User: What is the target?

Reply: It is a zinc ribbon domain-containing protein from Enterococcus pallens, possibly just one domain of it.

User: The binder is a nanobody, and both chains are numbered sequentially.

Target: MKMKQCIACGMPMERPEDHAQGDINKSYCLYCAAPDGRMQTYEEKRKDLIEFVIRTQGIDEGAAVGVVETMMKDLPAWREGATMTDLQHLPNVGKVLAEHLNAIGIKSYEDLINMGTESVFLKIRIQRDAGACLNMLYGIEGAIQGIPKKQLAAERKKQLVDFYQNLEH

Starting nanobody: QVQLVESGGGLVQAGGSLRLSCAASGSISSFFFMGWYRQAPGKQRELVAAILSSGGTNYADSVKGRFTISRDNAKNTVYLQMNSLKPGDTAVYYCNLNQFYGREATNYWGQGTQVTVSS

In silico complex, binder last:
């Protein structure tokens, strides 16, 4: 059974409390959350990781910076393209989905990640498109993960199906 | 409770090569960070090379192009290939495995292996 991994640091999130604010819909862990529950910015996480690496590895700041920047550039939250504000550059996000996202206050990838797949879908379905379907739910998840929806793991697809079916009841 | 045992150190002439191995008593695939550090007498410990679970690598400027870090997850071993060795590379080399994600980390160190590069 595959666990969700924090998009900002790679931590396996085995329990609800591992997620930011205990919210299993957040794709980042409690340690990558700011006090208000939003995901930390790049600079906030970078500073925390540098201090953490210096403390745990006993190395100077210059060496710690090199390690941290290597770590961060390969993680979903920080890789090239993660700071784009044009939602249509995200996988699975066409014009219609981008308009829905903007209408519910999602203006950036960071906004999308902070709200999370299920919450975004529910808001769209309630406020914008009562006919929003499972394919859109997969699309939102794939956009957050940075992959085509066809490449979603089977276990994650099952979780999304379960979520979707509970909405119909 | 992972134990790390380094091997492959020794005395070598300048320009020579050594390959360090770090054998772990458990799976290394669960660690985010795998690294080699060195410490010469009277100096601060420094990071030499790191390989991340993603496969990304990082090297100290002083060893770029001469040292290569690698791993074999099936053998639970991390390697440091050291070529074109210089007297300034003389140090005790330590292997480290760490999980940096957000907690008082699981931070394992080996006992160290001496590398001495003679002129």
């Amino acid at each position: 059974m595959k666990m969700k991994q924090c998009i900002a640091c790679g931590m396996p999130m085995e329990r609800p409390e591992d997620h930011a604010q205990g919210d299993i819909n957040k794709s980042y862990c409690l340690y990558c959350a700011a006090p208000d529950g939003r995901m930390q910015t790049y600079e906030e996480k970078r500073k925390d990781l540098i201090e953490f690496v210096i403390r745990t590895q006993g190395i100077d700041e210059g060496a710690a910076v090199g390690v941290v920047e290597t770590m961060m550039k390969d993680l979903p939250a920080w890789r090239e393209g993660a700071t784009m504000t044009d939602l249509q550059h995200l996988p699975n996000v066409g014009k219609v989905l981008a308009e829905h996202l903007n209408a519910i206050g999602i203006k950036s990838y960071e906004d999308l990640i902070n709200m999370g797949t299920e919450s975004v879908f529910l808001k769209i379905r309630i406020q914008r498109d009562a006919g929003a379907c499972l394919n859109m739910l997969y699309g939102i998840e794939g956009a957050i993960q940075g992959i085509p929806k066809k490449q979603l793991a089977a276990e994650r697809k099952k979780q999304l199906v379960d979520f979707y079916q509970n909405l119909e009841h | 409770q992972v134990q790390l045992v380094e091997s492959g150190g020794g005395l070598v002439q300048a320009g020579g090569s050594l390959r360090l191995s770090c054998a772990a008593s458990g799976s290394i695939s669960s660690f985010f960070f795998m690294g080699w550090y060195r410490q010469a007498p009277g100096k601060q410990r420094e990071l030499v090379a790191a390989i991340l679970s993603s496969g990304g690598t990082n090297y100290a400027d002083s060893v770029k192009g001469r040292f290569t870090i690698s791993r074999d997850n099936a053998k639970n071993t991390v390697y440091l290939q050291m070529n074109s060795l210089k007297p300034g590379d003389t140090a005790v080399y330590y292997c480290n495995l760490n999980q940096f994600y957000g907690r008082e980390a699981t931070n394992y160190w080996g006992q160290g292996t001496q590398v001495t590069v003679s002129s």

Where is the site?

Reply: It is mainly helical, running from target Phe52 into the mid-70s, with loop residues such as Met11 and Tyr31 alongside. All structures and binding outcomes here are computed, not measured.

User: Binder Asn98, in CDR3, grazes target Gln57. Does Asn98Lys improve predicted recognition?

Reply: No, predicted recognition worsens, and no reliable pose emerges. A long, charged side chain may fit poorly here.

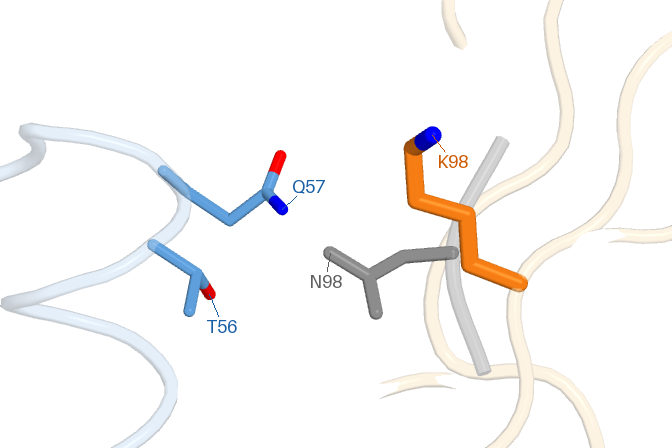
Asn98Lys near target Thr56 and Gln57, with the old side chain gray, the new one orange and target residues blue. Here and below, any dashes link polar atoms that lie close in one sampled model; only those that persist from model to model count as bonds in the text.

User: Binder Gly56, in CDR2, brushes target Asp74. Is Gly56Ser predicted to bind tighter, looser or the same?

Reply: About the same, so it is dropped. Serine hydrogen-bonds to Asp74, perhaps merely replacing bonds to water.

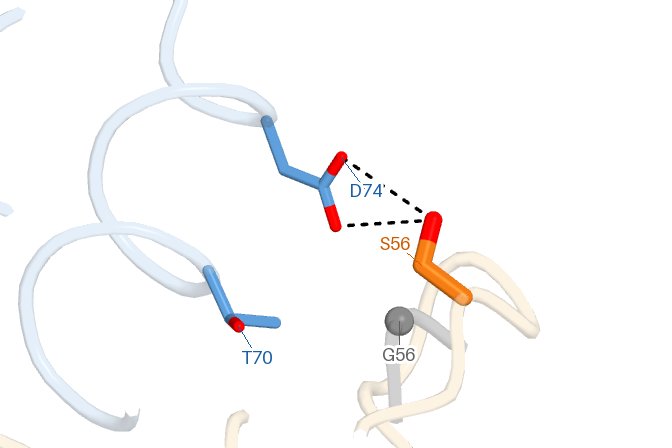
Gly56Ser beside target Thr70 and Asp74.

User: Binder Asn58, in CDR2, hydrogen-bonds to target Thr70 and the Gly66 backbone. With Asn58Tyr, would predicted binding suffer?

Reply: No, it improves greatly, making this the running best. Tyrosine lies against target Ala63, Gly66 and Val67, whose small or nonpolar side chains probably suit a flat ring. Binder Tyr101 and Arg103 also gain hydrogen bonds to target Asp18 and Arg55, respectively.

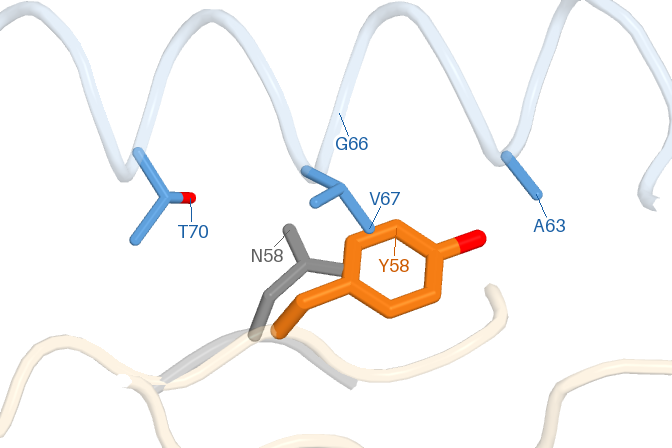
Asn58Tyr with target Ala63, Gly66, Val67 and Thr70.

User: In CDR3, Gly102 skims target Met11, Tyr31 and Phe52, while Asn107 hydrogen-bonds to Gln57 and the Thr56 backbone. Is Gly102Ile with Asn107Ser stronger or weaker than the running best?

Reply: Much weaker, by prediction. Isoleucine meets target Tyr31 and Leu49, but serine makes no lasting contact, and the Asp18 and Arg55 bonds disappear. Either replacement could be responsible.

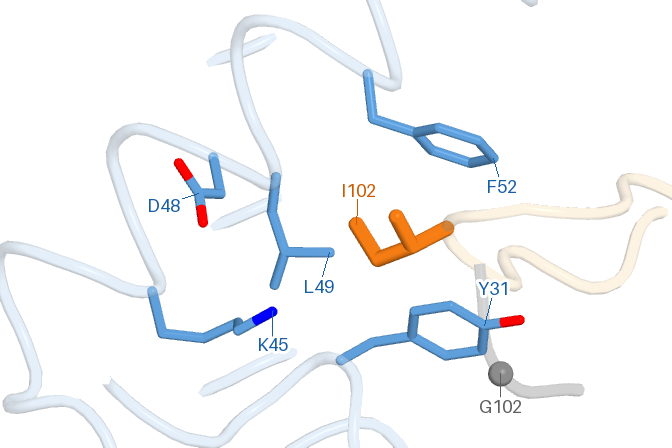
Gly102Ile near target Tyr31, Leu49 and Phe52, with the old binder overlaid on the new pose.

User: Binder Ala105, in CDR3, rests on target Thr56. How does Ala105Val affect binding strength?

Reply: Predicted strength decreases. Valine additionally reaches target Phe52, but the Asp18 and Arg55 bonds are lost, suggesting that its bulk shifts the loop.

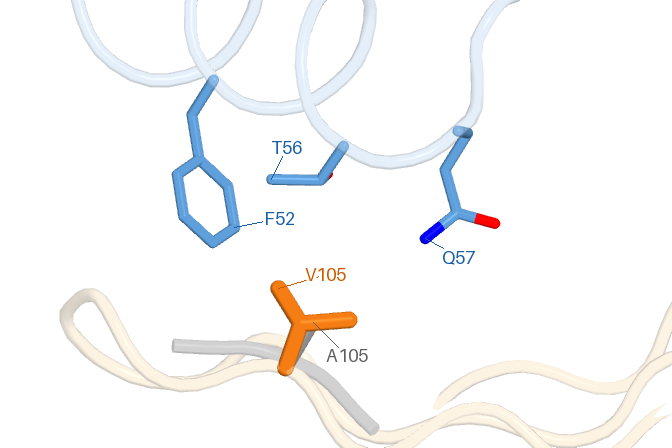
Ala105Val with target Phe52, Thr56 and Gln57.

User: Binder Ser54, in CDR2, hydrogen-bonds to target Asp74. In CDR3, Tyr101 bonds to Asp18 and Glu104 grazes Phe52. Do Ser54Phe, Tyr101Phe and Glu104Asp improve recognition?

Reply: No, predicted recognition worsens. Binder Phe54 touches target Asp74, Leu75 and Pro76, Phe101 meets Phe52, and Asp104 has no steady partner. Losing both hydrogen-bonding hydroxyls may matter, though the effects cannot be separated.

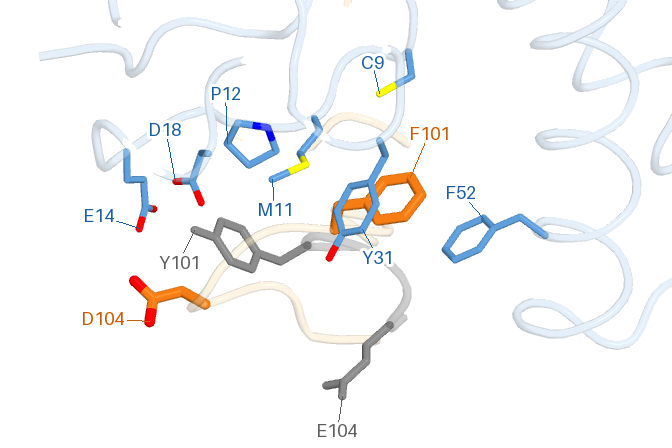
Tyr101Phe and Glu104Asp near target Met11, Asp18, Tyr31 and Phe52.

User: Binder Arg103, in CDR3, leans on target Tyr31, and its backbone bonds to Arg55. What is the verdict on Arg103Gly?

Reply: Far looser, in the model. Glycine hardly reaches Tyr31, and the Arg55 and Asp18 bonds go. Arginine probably supplies a long packing surface and keeps the loop steadier than glycine can.

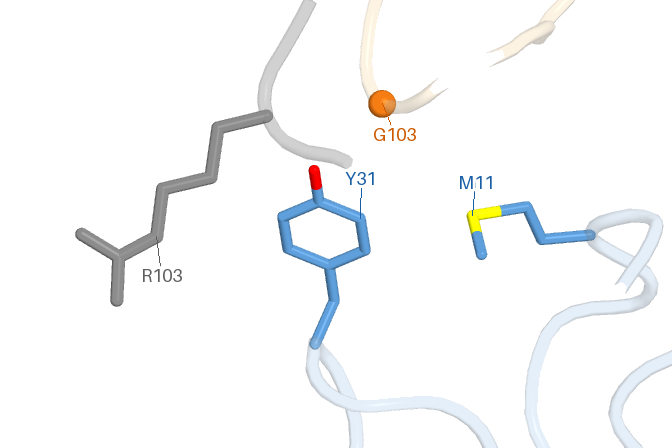
Arg103Gly near target Met11 and Tyr31, with the old binder overlaid on the new pose.

User: Binder Ile28 and Ser30, in CDR1, have no steady contacts, and Asn98 grazes target Gln57. With Ile28Thr, Ser30Asn and Asn98Ala, would binding suffer?

Reply: No, predicted binding improves, and all three carry forward. Their own contacts are unchanged, although binder Phe33 now touches Gln57. The contacts do not clearly explain the gain.

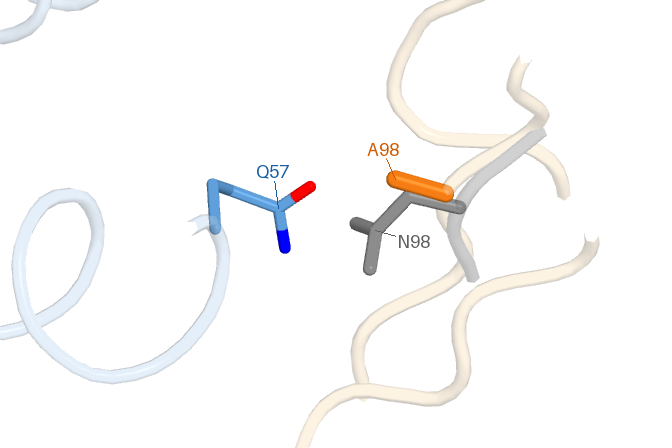
Asn98Ala beside target Gln57.

User: In CDR2, Thr57 brushes target Thr70, and Tyr58 covers Ala63, Gly66 and Val67. Is Thr57His with Tyr58Leu stronger or weaker than the running best?

Reply: It is predicted to be weaker. Histidine still only brushes Thr70, while leucine keeps just Val67. Reduced helix coverage is a plausible cause, though histidine may contribute.

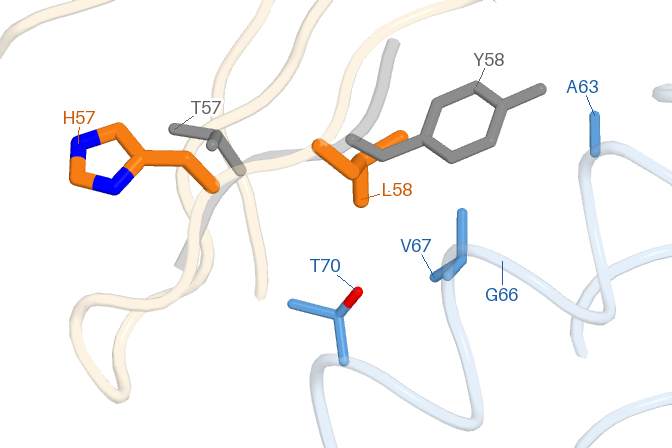
Tyr58Leu and Thr57His with target Ala63, Gly66, Val67 and Thr70.

User: Binder Tyr58 covers that same patch, and Asn107 bonds to target Thr56 and Gln57. What is the impact of Tyr58Leu with Asn107Ser?

Reply: Predicted strength falls sharply, leaving no trustworthy pose. Both variants containing Asn107Ser fare very poorly, hinting that the amide's bonds matter, but neither isolates it.

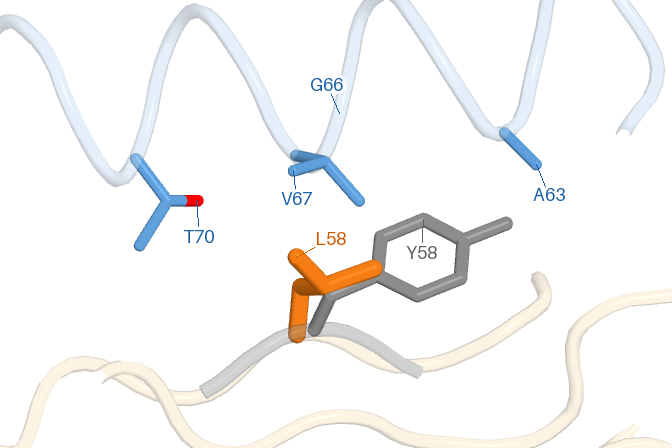
Tyr58Leu near target Ala63, Gly66, Val67 and Thr70.

User: Binder Ser54 bonds to target Asp74, and Phe100, in CDR3, touches Phe52. Do Ser54Thr and Phe100Trp improve recognition?

Reply: Yes, predicted recognition improves, giving a new running best. Threonine trades Asp74 for target Leu75. Tryptophan contacts Phe52, Val53, Gln57 and Met71 and hydrogen-bonds to Gln57, as binder Tyr37 and Asn96 now also do. A large ring with an NH donor plausibly suits this partly polar patch, but the credit belongs to the pair.

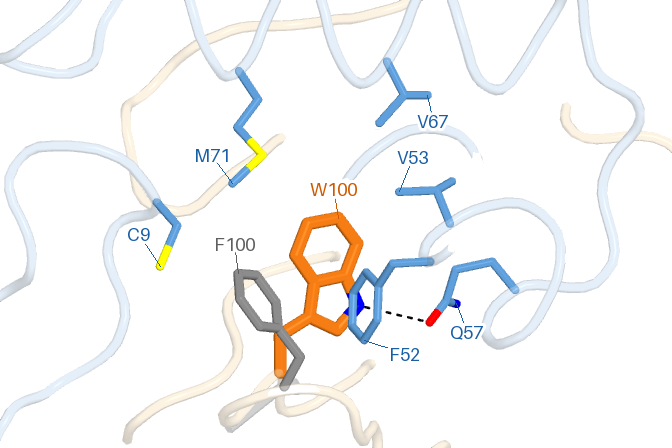
Phe100Trp among target Phe52, Val53, Gln57 and Met71.

User: Binder Phe33, in CDR1, sits against target Val67. Is Phe33Tyr tighter, looser or the same?

Reply: Looser, by prediction. Tyrosine keeps Val67 and bonds to target Gln57, but binder Tyr37 and Asn96 lose their bonds to that residue. The added hydroxyl may disturb an existing network.

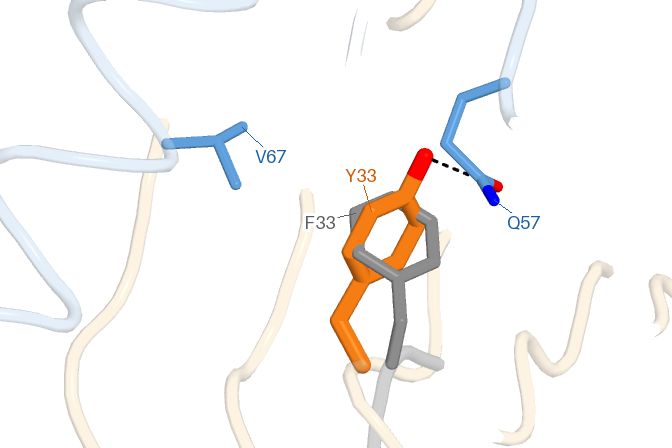
Phe33Tyr with target Gln57 and Val67.

User: Binder Tyr58 spans target Ala63, Gly66 and Val67, while Trp100 engages Phe52, Val53, Gln57 and Met71. With Tyr58Ser and Trp100Phe, would binding suffer?

Reply: Yes, it is expected to suffer. Serine retains only Val67, and phenylalanine touches only Phe52 and Gln57, without a hydrogen bond. Both cover less surface, which probably contributes.

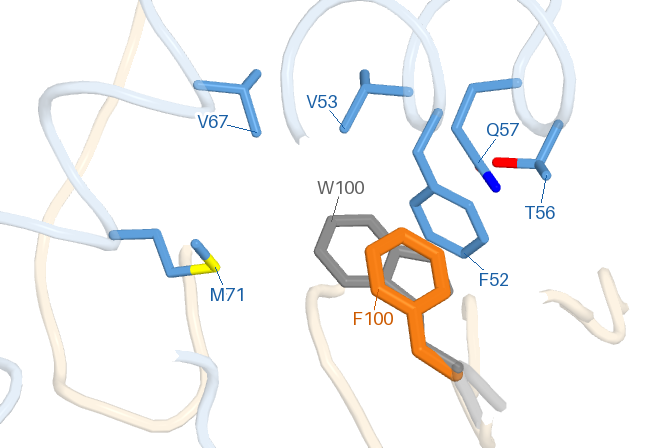
Trp100Phe among target Phe52, Val53, Gln57 and Met71.

User: In CDR3, Ala98 grazes target Gln57, Tyr101 rests on Met11, and Gly102 skims Met11, Tyr31 and Phe52. Is the Ala98Val, Tyr101Asp and Gly102Ala variant stronger or weaker?

Reply: Weaker than the running best, as modelled. Valine presses on Gln57 and alanine on Tyr31, while aspartate scarcely reaches Met11 or Tyr31. Binder Tyr37 and Asn96 lose their Gln57 bonds, so crowding is one possible cause.

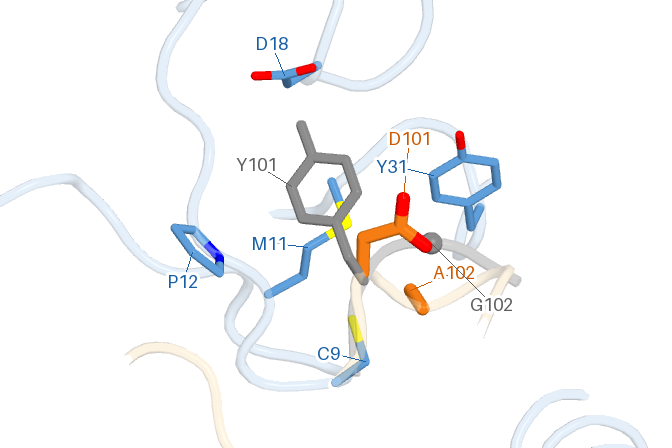
Gly102Ala and Tyr101Asp near target Met11, Asp18 and Tyr31.

User: Binder Phe32, in CDR1, touches target Gly10 and Met71, and Tyr101 touches Met11. How do Phe32Trp and Tyr101Met affect binding strength?

Reply: Predicted strength is essentially unchanged, so neither is kept. Trp32 contacts target Phe52, Val53, Gln57 and Met71, but binder Trp100 loses Val53 and its Gln57 bond, and Met101 has no steady contact. The tryptophans may compete for one patch.

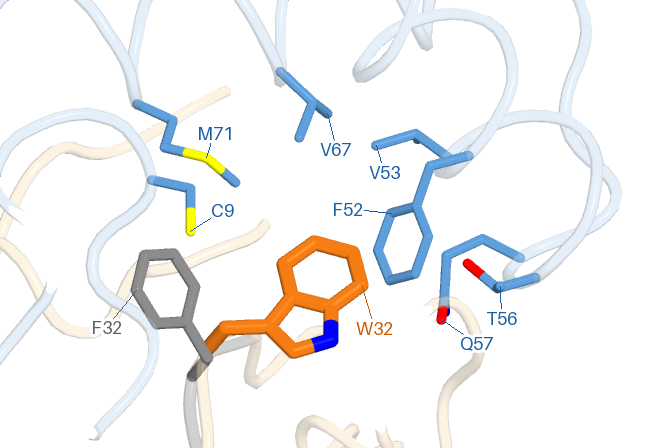
Phe32Trp near target Phe52, Val53, Gln57 and Met71.

User: Which design is best overall?

Reply: The one carrying Ile28Thr, Ser30Asn, Ser54Thr, Asn58Tyr, Asn98Ala and Phe100Trp. It is predicted to bind far better than the start, with a confidently modelled interface.

Final nanobody: QVQLVESGGGLVQAGGSLRLSCAASGSTSNFFFMGWYRQAPGKQRELVAAILSTGGTYYADSVKGRFTISRDNAKNTVYLQMNSLKPGDTAVYYCNLAQWYGREATNYWGQGTQVTVSS

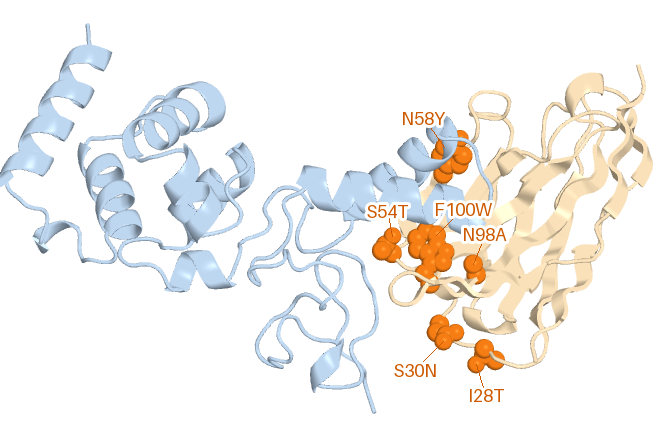
The final complex, with the target pale blue, the binder pale orange and side chains that differ from the start as orange spheres.

User: What does this target want from a binder?

Reply: The predictions favor aromatic rings against its helices. The clearest case is tyrosine at binder position 58, over target Ala63, Gly66 and Val67. Tryptophan at 100 covers Phe52, Val53 and Met71, though its gain comes together with threonine at 54. Phenylalanine at 33 suits Val67, and arginine at 103 suits Tyr31.

They also favor preserving the hydrogen bonds around target Gln57, made by binder Tyr37, Asn96, Trp100 and Asn107, and keeping binder positions 98, 102 and 105 small. They argue against lysine at 98, tyrosine at 33, glycine at 103 and valine at 105. On evidence from combined replacements only, they also disfavor shrinking 58 or 107.